The target is a phage tail protein from Paracoccaceae, possibly a single domain of it: MKRSLMRWALTLEGPVSVPDGAGGAIAGWQARGVVHASLEPLTGREALAGAAGVSRVPYRIIVAAAPEGAPSRPGPRDRFRHGTRVFEILAVSAVGAAGQFLECRAIEEVTV

The starting binder is a nanobody, numbered sequentially along its chain: EVQLVESGGGLVQAGGSLRLSCVASGITFGDGEMAWYRQPPGNERDWVATIWETTLFYADSVKGRFTVSRDNAKNTLYLQMNSLEPEDTATYYCWDGEYLIWGQGTLVTVSS

The two are predicted to dock like this:
């Protein structure tokens, strides 16, 4: 059932630059809102490509395809968050017979 | 059975104001994403403003002039448009992000 596949509530965040008070800036993230998504880890060799003590786990994350321009439409510079878990978006493509969903290929770094 | 109906469009002189309304039937508004889009004559539909939960988002071209708001008791989304310019001439559409539906649009014409 379509609603049962989207049972994760993920916060969509976009990148921002935040002044550091010393004339420079640091990278930061600004929450836009909560999207409902399916979240599926992709097992395989990609999970071993991280630095020592860190695993990079690829995910397929499916959301409804908000129209172009909408703040709820994820882009490749955005990320999803669930509590302390972070999923960095690498690619976004339309899927479904009428393009009604977006597939977000994402990476979670996990300390082992 | 879910419908969105826009109203409040019309002819207005540059510098003037209009308030658009979008009334829903068949649903009760929650805190899901709702938005206004516009389609200038002969052009693609452009994003204008979004209300998502309690956060408001605006396209750069309308910031400081337009205000989006939602009255859930009346099942109505509003767009207050001030300091209208001829470039704001378009058909304005309401969009509901939970049901992924559009209204049929209301025409705004801004004359010089």
């Amino acid at each position: 059932m379509k609603r049962s596949l989207m049972r994760w509530a993920l916060t969509l965040e976009g990148p921002v630059s935040v002044p550091d008070g010393a004339g420079g800036a640091i990278a930061g993230w600004q929450a836009r809102g909560v999207v409902h998504a399916s979240l599926e880890p992709l097992t395989g060799r990609e999970a071993l490509a991280g630095a020592a003590g860190v695993s990079r786990v690829p995910y397929r994350i499916i959301v409804a395809a908000a129209p172009e321009g909408a703040p709820s439409r994820p882009g490749p510079r955005d990320r999803f968050r669930h509590g302390t878990r972070v999923f960095e978006i690498l690619a976004v493509s339309a899927v479904g017979a009428a393009g009604q969903f977006l597939e977000c290929r994402a990476i979670e770094e996990v300390t082992v | 059975e879910v419908q969105l109906v826009e109203s409040g469009g019309g002819l207005v002189q540059a510098g003037g104001s209009l308030r658009l309304s979008c009334v829903a039937s068949g649903i009760t508004f929650g805190d899901g994403e709702m938005a206004w889009y516009r389609q200038p004559p002969g052009n693609e539909r452009d994003w204008v403003a979004t209300i998502w939960e309690t956060t408001l988002f605006y396209a750069d071209s309308v910031k400081g002039r337009f205000t989006v708001s939602r009255d859930n008791a009346k099942n109505t989304l509003y767009l207050q448009m001030n300091s209208l310019e001829p470039e704001d001439t378009a058909t304005y559409y309401c969009w509901d992000g939970e049901y992924l539906i559009w209204g049929q649009g209301t025409l705004v014409t801004v004359s010089s």

The site on the target includes the N-terminal residues M1 to S4, strand residues L12, R32 to H36 and A64, and a loop from A66 to S72. At the outset, the binder's Y37, W47, T50, F57, W95 and W102 lie against that loop, while its W52 spans target R32 to V35, P71 and S72. All structures and changes in binding described here are predicted rather than measured.

What does G32Y, in the binder's CDR1, do? The variant ranks better and becomes the best design so far. Neither glycine nor tyrosine holds a steady contact with the target, so contacts do not explain the gain. Replacing a flexible glycine may help settle the loop.

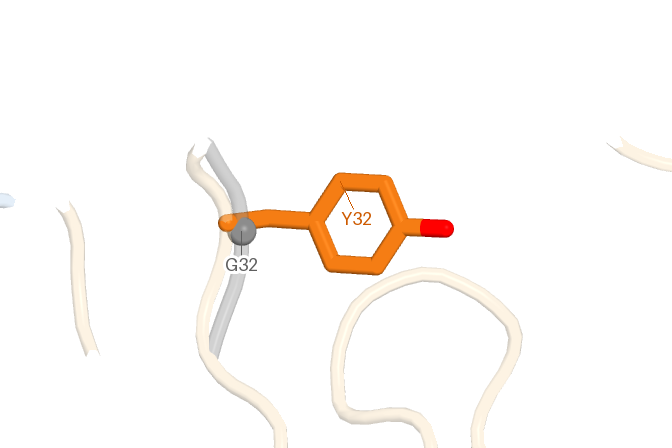
G32Y, with no target residue near enough to draw; close-ups show old side chains in gray, new ones in orange and target residues in blue. In every panel, a dashed line is a polar contact in that particular model; some don't hold up in repeat predictions, and the text doesn't count them.

How does F57L/Y99N, spanning CDR2 and CDR3, fare? It ranks far worse, and the calculation cannot place it reliably on the target. Binder F57 rests against target R32 and P71, and binder Y99 against target K2. Aromatic rings suit proline and the long chains of arginine and lysine, so losing either ring could be responsible.

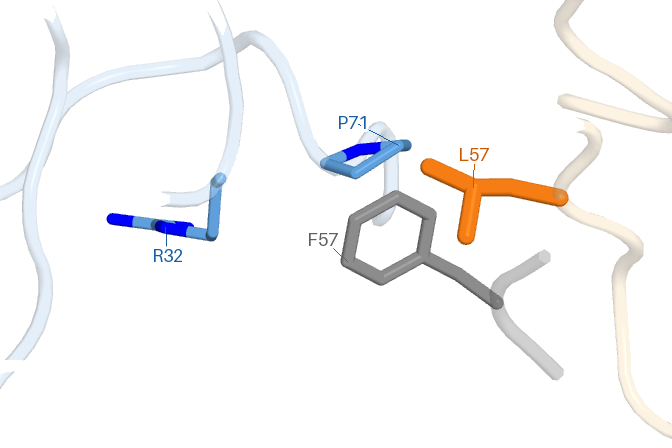
F57L beside target R32 and P71.

What follows from T50M in CDR2 together with G97D in CDR3? The pair is strongly disfavored by the calculation, with no dependable bound structure. Beforehand, binder T50 touches target P71, and the backbone of binder G97 hydrogen-bonds to target R3. Both changes add bulk at the interface, and this variant cannot separate their effects.

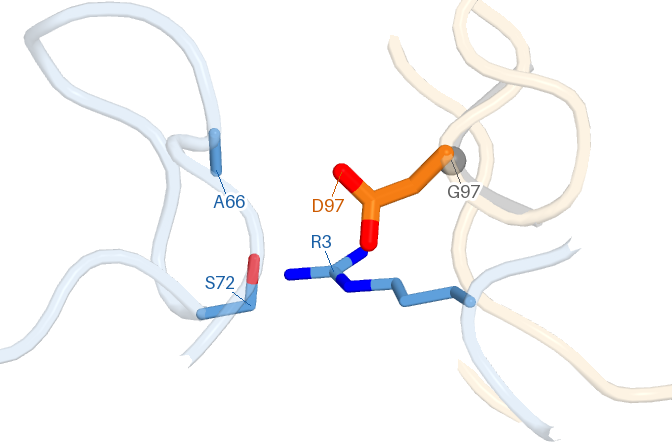
G97D, with the variant laid onto the earlier design's pose, near target R3, A66 and S72.

And if T50M is paired with E53S, also in CDR2? This variant ranks higher and is carried forward. Where threonine meets only target P71, methionine reaches A70, P71 and S72, plausibly because its flexible, nonpolar chain can follow the loop. Binder E53 only grazes target G33 and V34, and serine makes no lasting contact.

Elsewhere, binder Y32 now leans on target R3 and H36, while binder W52 loses target P71 and binder E98 loses its hydrogen bonding to target S4. The wider reach of methionine is an attractive explanation, but the credit belongs to the pair.

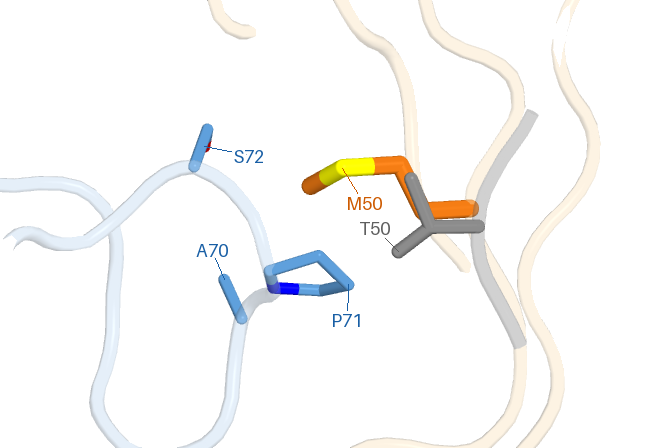
T50M beside target A70, P71 and S72.

What does G97D do alone on this new background? It is predicted to diminish binding sharply, and no reliable complex emerges. Aspartate might seem a natural partner for target R3, but the existing hydrogen bond uses the binder's backbone, and there may be little room for a side chain. This suggests G97D also drove the failure of T50M/G97D.

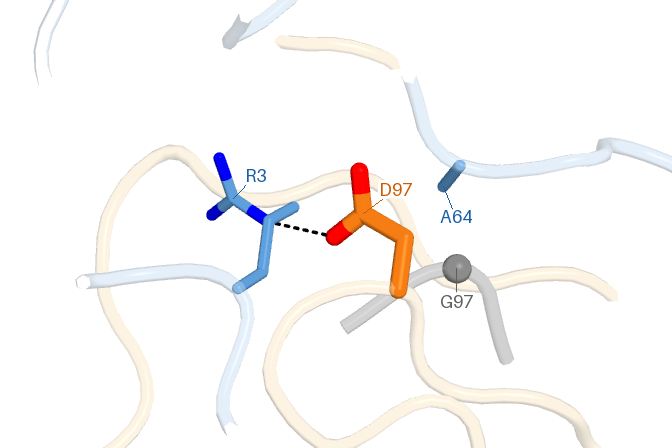
G97D near target R3 and A64.

How does the CDR3 pair W95E/L100I compare? It ranks far lower, and its position on the target is uncertain. Binder W95 covers target A66 and P67, and binder L100 touches target A64. Putting a charge in place of a broad ring on this nonpolar patch is the likelier cause, although the branching of isoleucine could contribute.

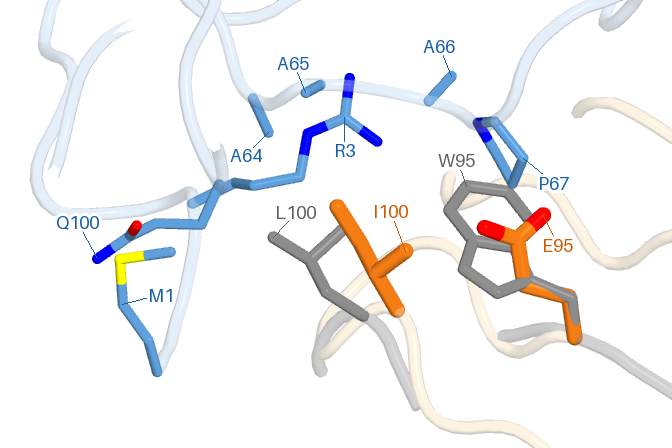
W95E/L100I, laid onto the earlier design's pose, with target residues including A64, A66 and P67.

Does E98S, in CDR3, matter? The ranking is essentially unchanged, and the change is not kept. Glutamate only brushes target M1, K2 and R3, serine holds no steady contact, and binder W52 regains target P71. Despite the positive charges nearby, this glutamate seems to contribute little.

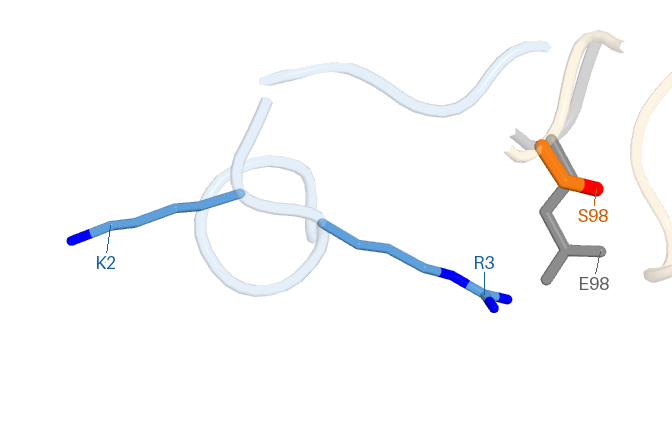
E98S near target K2 and R3.

What happens with M50E in CDR2? The predicted effect is strongly negative. Glutamate keeps target P71 and hydrogen-bonds to S72 and its backbone, but gives up A70. Binder E33 loses its own hydrogen bond to target S72, binder Y37 its bond to the backbone of target A70, and binder F57 its contact with target R32.

New contacts of binder W52 with target P71, and of binder L100 with target Q100 and F101, do not compensate. Partly burying a charge probably costs more than the new hydrogen bonds return.

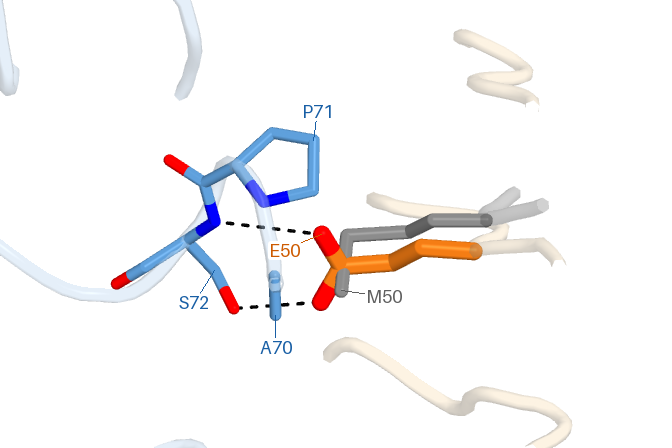
M50E beside target A70, P71 and S72.

How about G97M, an uncharged side chain in CDR3? It ranks worse. The backbone hydrogen bond to target R3 survives, and methionine adds contacts with target A64 and A66. However, binder W95 loses target A66, and binder Y37 loses its bond to the backbone of target A70. The added bulk appears to displace more useful interactions.

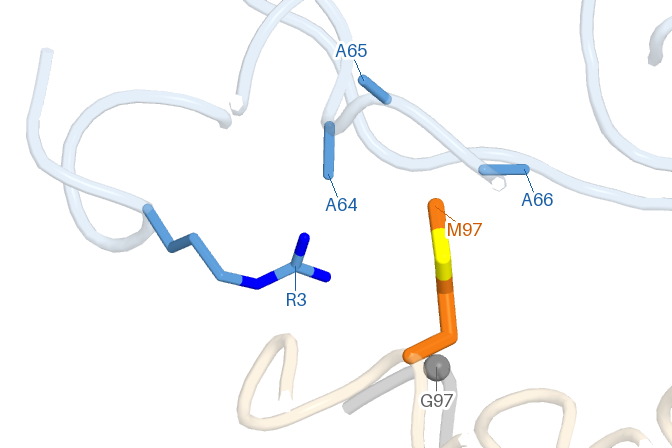
G97M among target R3, A64, A65 and A66.

Where does M50L/W52D, within CDR2, land? It ranks far below the best design so far, with no trustworthy docked arrangement. Binder W52 spreads across target L12, R32 to V35 and S72, and hydrogen-bonds to the backbone of V34. A small, charged aspartate could hardly cover that largely nonpolar surface. This is the probable cause, though leucine may also fit target A70 to S72 less well than methionine.

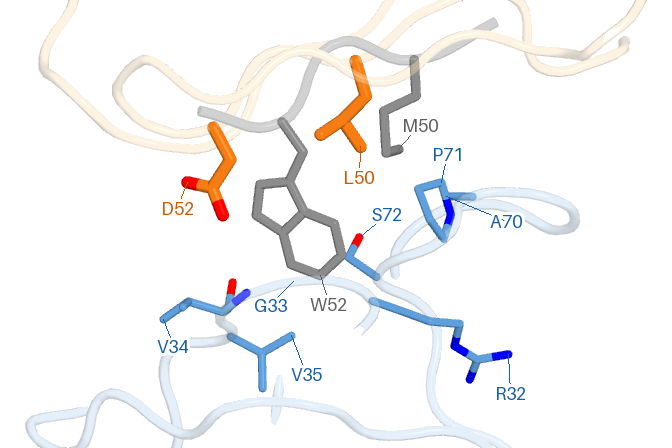
M50L/W52D with target R32 to V35 and A70 to S72.

What is the effect of Y32R/E33D in CDR1? The calculation disfavors it. Binder Y32 lies against target R3 and H36, while binder E33 forms a salt bridge with target R3 and both touches and hydrogen-bonds to S72. Neither replacement keeps a steady contact. Arginine may be repelled by target R3, and aspartate may be too short to reach its partners, but the two effects are not separated.

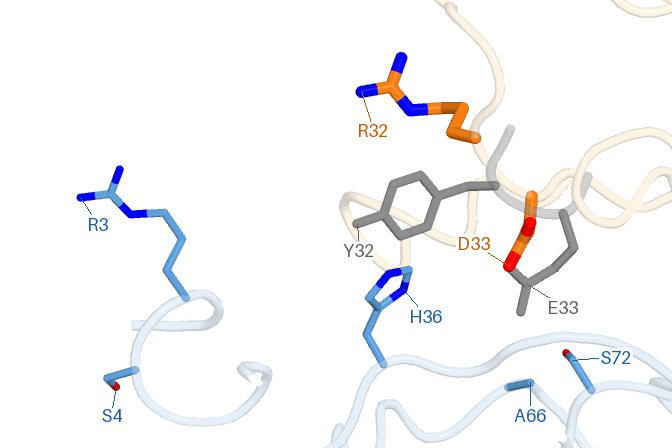
Y32R/E33D near target residues including R3, H36 and S72.

What comes of F57Y in CDR2? It ranks about level with the best design so far, which stays in place. Tyrosine preserves the contacts with target R32 and P71 and adds a hydrogen bond to the backbone of R32. The shared ring seems to do the work, while the new bond may merely replace one to water.

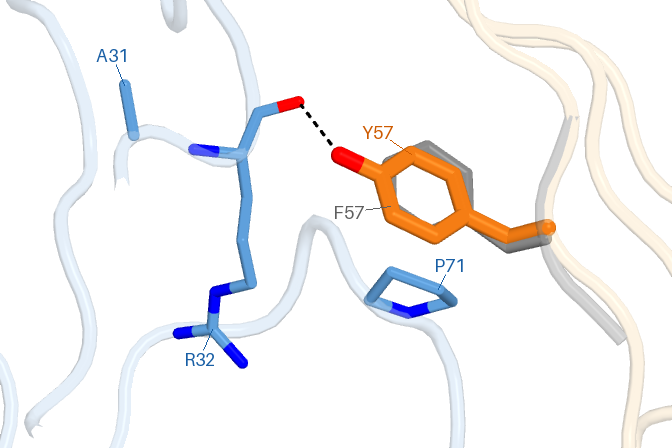
F57Y beside target A31, R32 and P71.

How does E33N in CDR1 combine with E98S in CDR3? The variant is predicted to diminish binding greatly and cannot be placed with confidence. Because E98S alone makes little difference, E33N is the likely cause, unless the two interact. Asparagine is shorter and uncharged, so it cannot form the salt bridge to target R3 and may not reach S72.

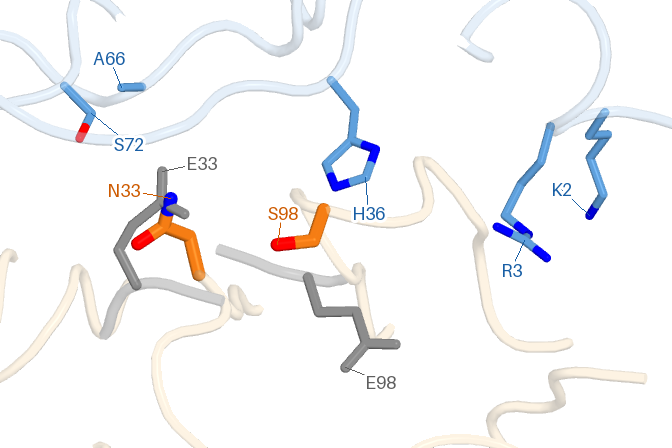
E33N/E98S near target residues including K2, R3 and S72.

What about G97I/L100F in CDR3? It ranks much lower. Isoleucine touches target A64 and A66 but loses the backbone hydrogen bond to R3, and phenylalanine meets target A65 and Q100 instead of A64. Binder Y37 again loses its bond to the backbone of target A70. Crowding at binder position 97 would fit the aspartate and methionine results, though L100F may share the blame.

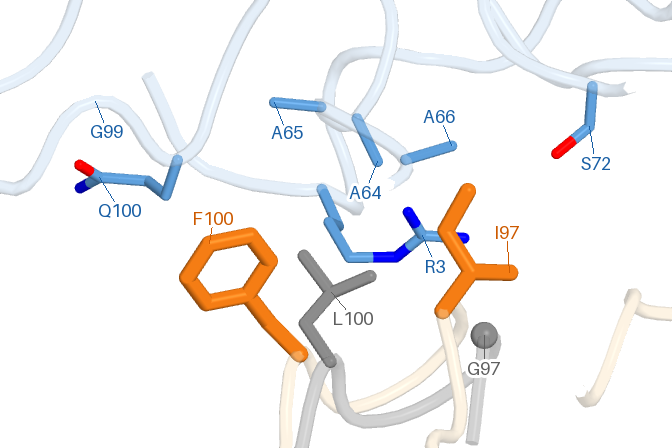
G97I/L100F with target residues including R3, A64, A65, A66 and Q100.

How is the CDR3 pair W95M/Y99V judged? It is heavily disfavored, and no convincing complex is found. The changes remove the binder's rings from target A66 and P67 and from target K2. Both replacements are nonpolar, so hydrophobicity alone seems insufficient in at least one of these places.

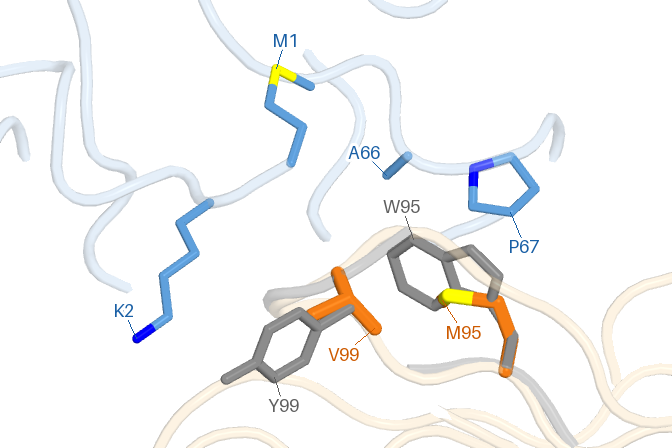
W95M/Y99V, laid onto the earlier design's pose, near target M1, K2, A66 and P67.

What does F57H do in CDR2? The predicted effect is large and negative. Histidine keeps target P71 but loses R32. Binder Y32 also leaves target R3 and H36, and binder E33 no longer nestles against target S72, although binder W52 gains target P71 and binder L100 gains target Q100 and F101. The smaller, more polar ring apparently cannot do what phenylalanine and tyrosine do.

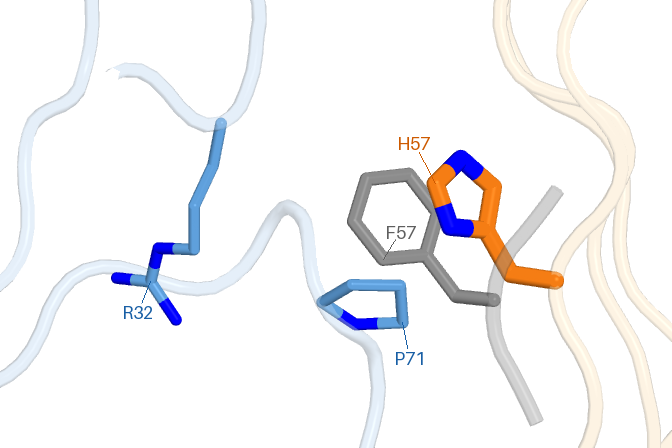
F57H beside target R32 and P71.

The best design overall carries G32Y/T50M/E53S. It ranks far better than the start, and its predicted interface is moderately confident: EVQLVESGGGLVQAGGSLRLSCVASGITFGDYEMAWYRQPPGNERDWVAMIWSTTLFYADSVKGRFTVSRDNAKNTLYLQMNSLEPEDTATYYCWDGEYLIWGQGTLVTVSS

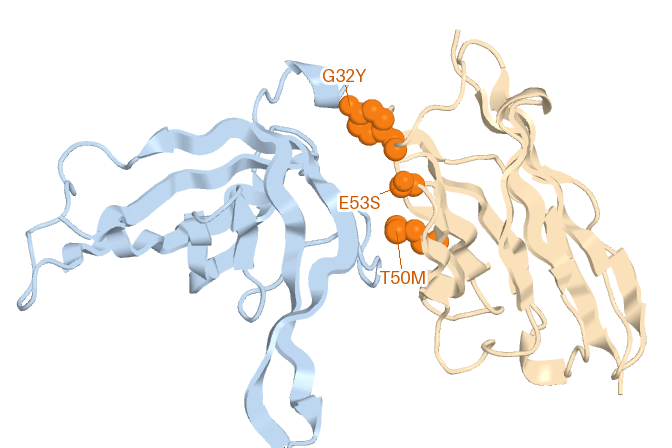
The final complex, with the target in pale blue, the binder in pale orange and the side chains that differ from the start as orange spheres.

Against this target, the predictions favor broad aromatic and nonpolar coverage of the A66 to S72 loop and the R32 to V35 strand. On the binder, that means methionine at 50, phenylalanine or tyrosine at 57, and probably tryptophan at 52 and 95 and tyrosine at 99, although those three are changed only in pairs. Framework residues Y37, W47 and W102 also line the loop but are untested. Around target R3, the predictions favor tyrosine at binder position 32, the length and charge of glutamate at 33, and glycine at 97, while 98 tolerates serine.

They disfavor a negative charge at binder position 50, every side chain tried at 97, histidine at 57, and variants that shrink the large interface rings. An added hydrogen bond or contact is no guarantee of gain, especially when it displaces existing ones.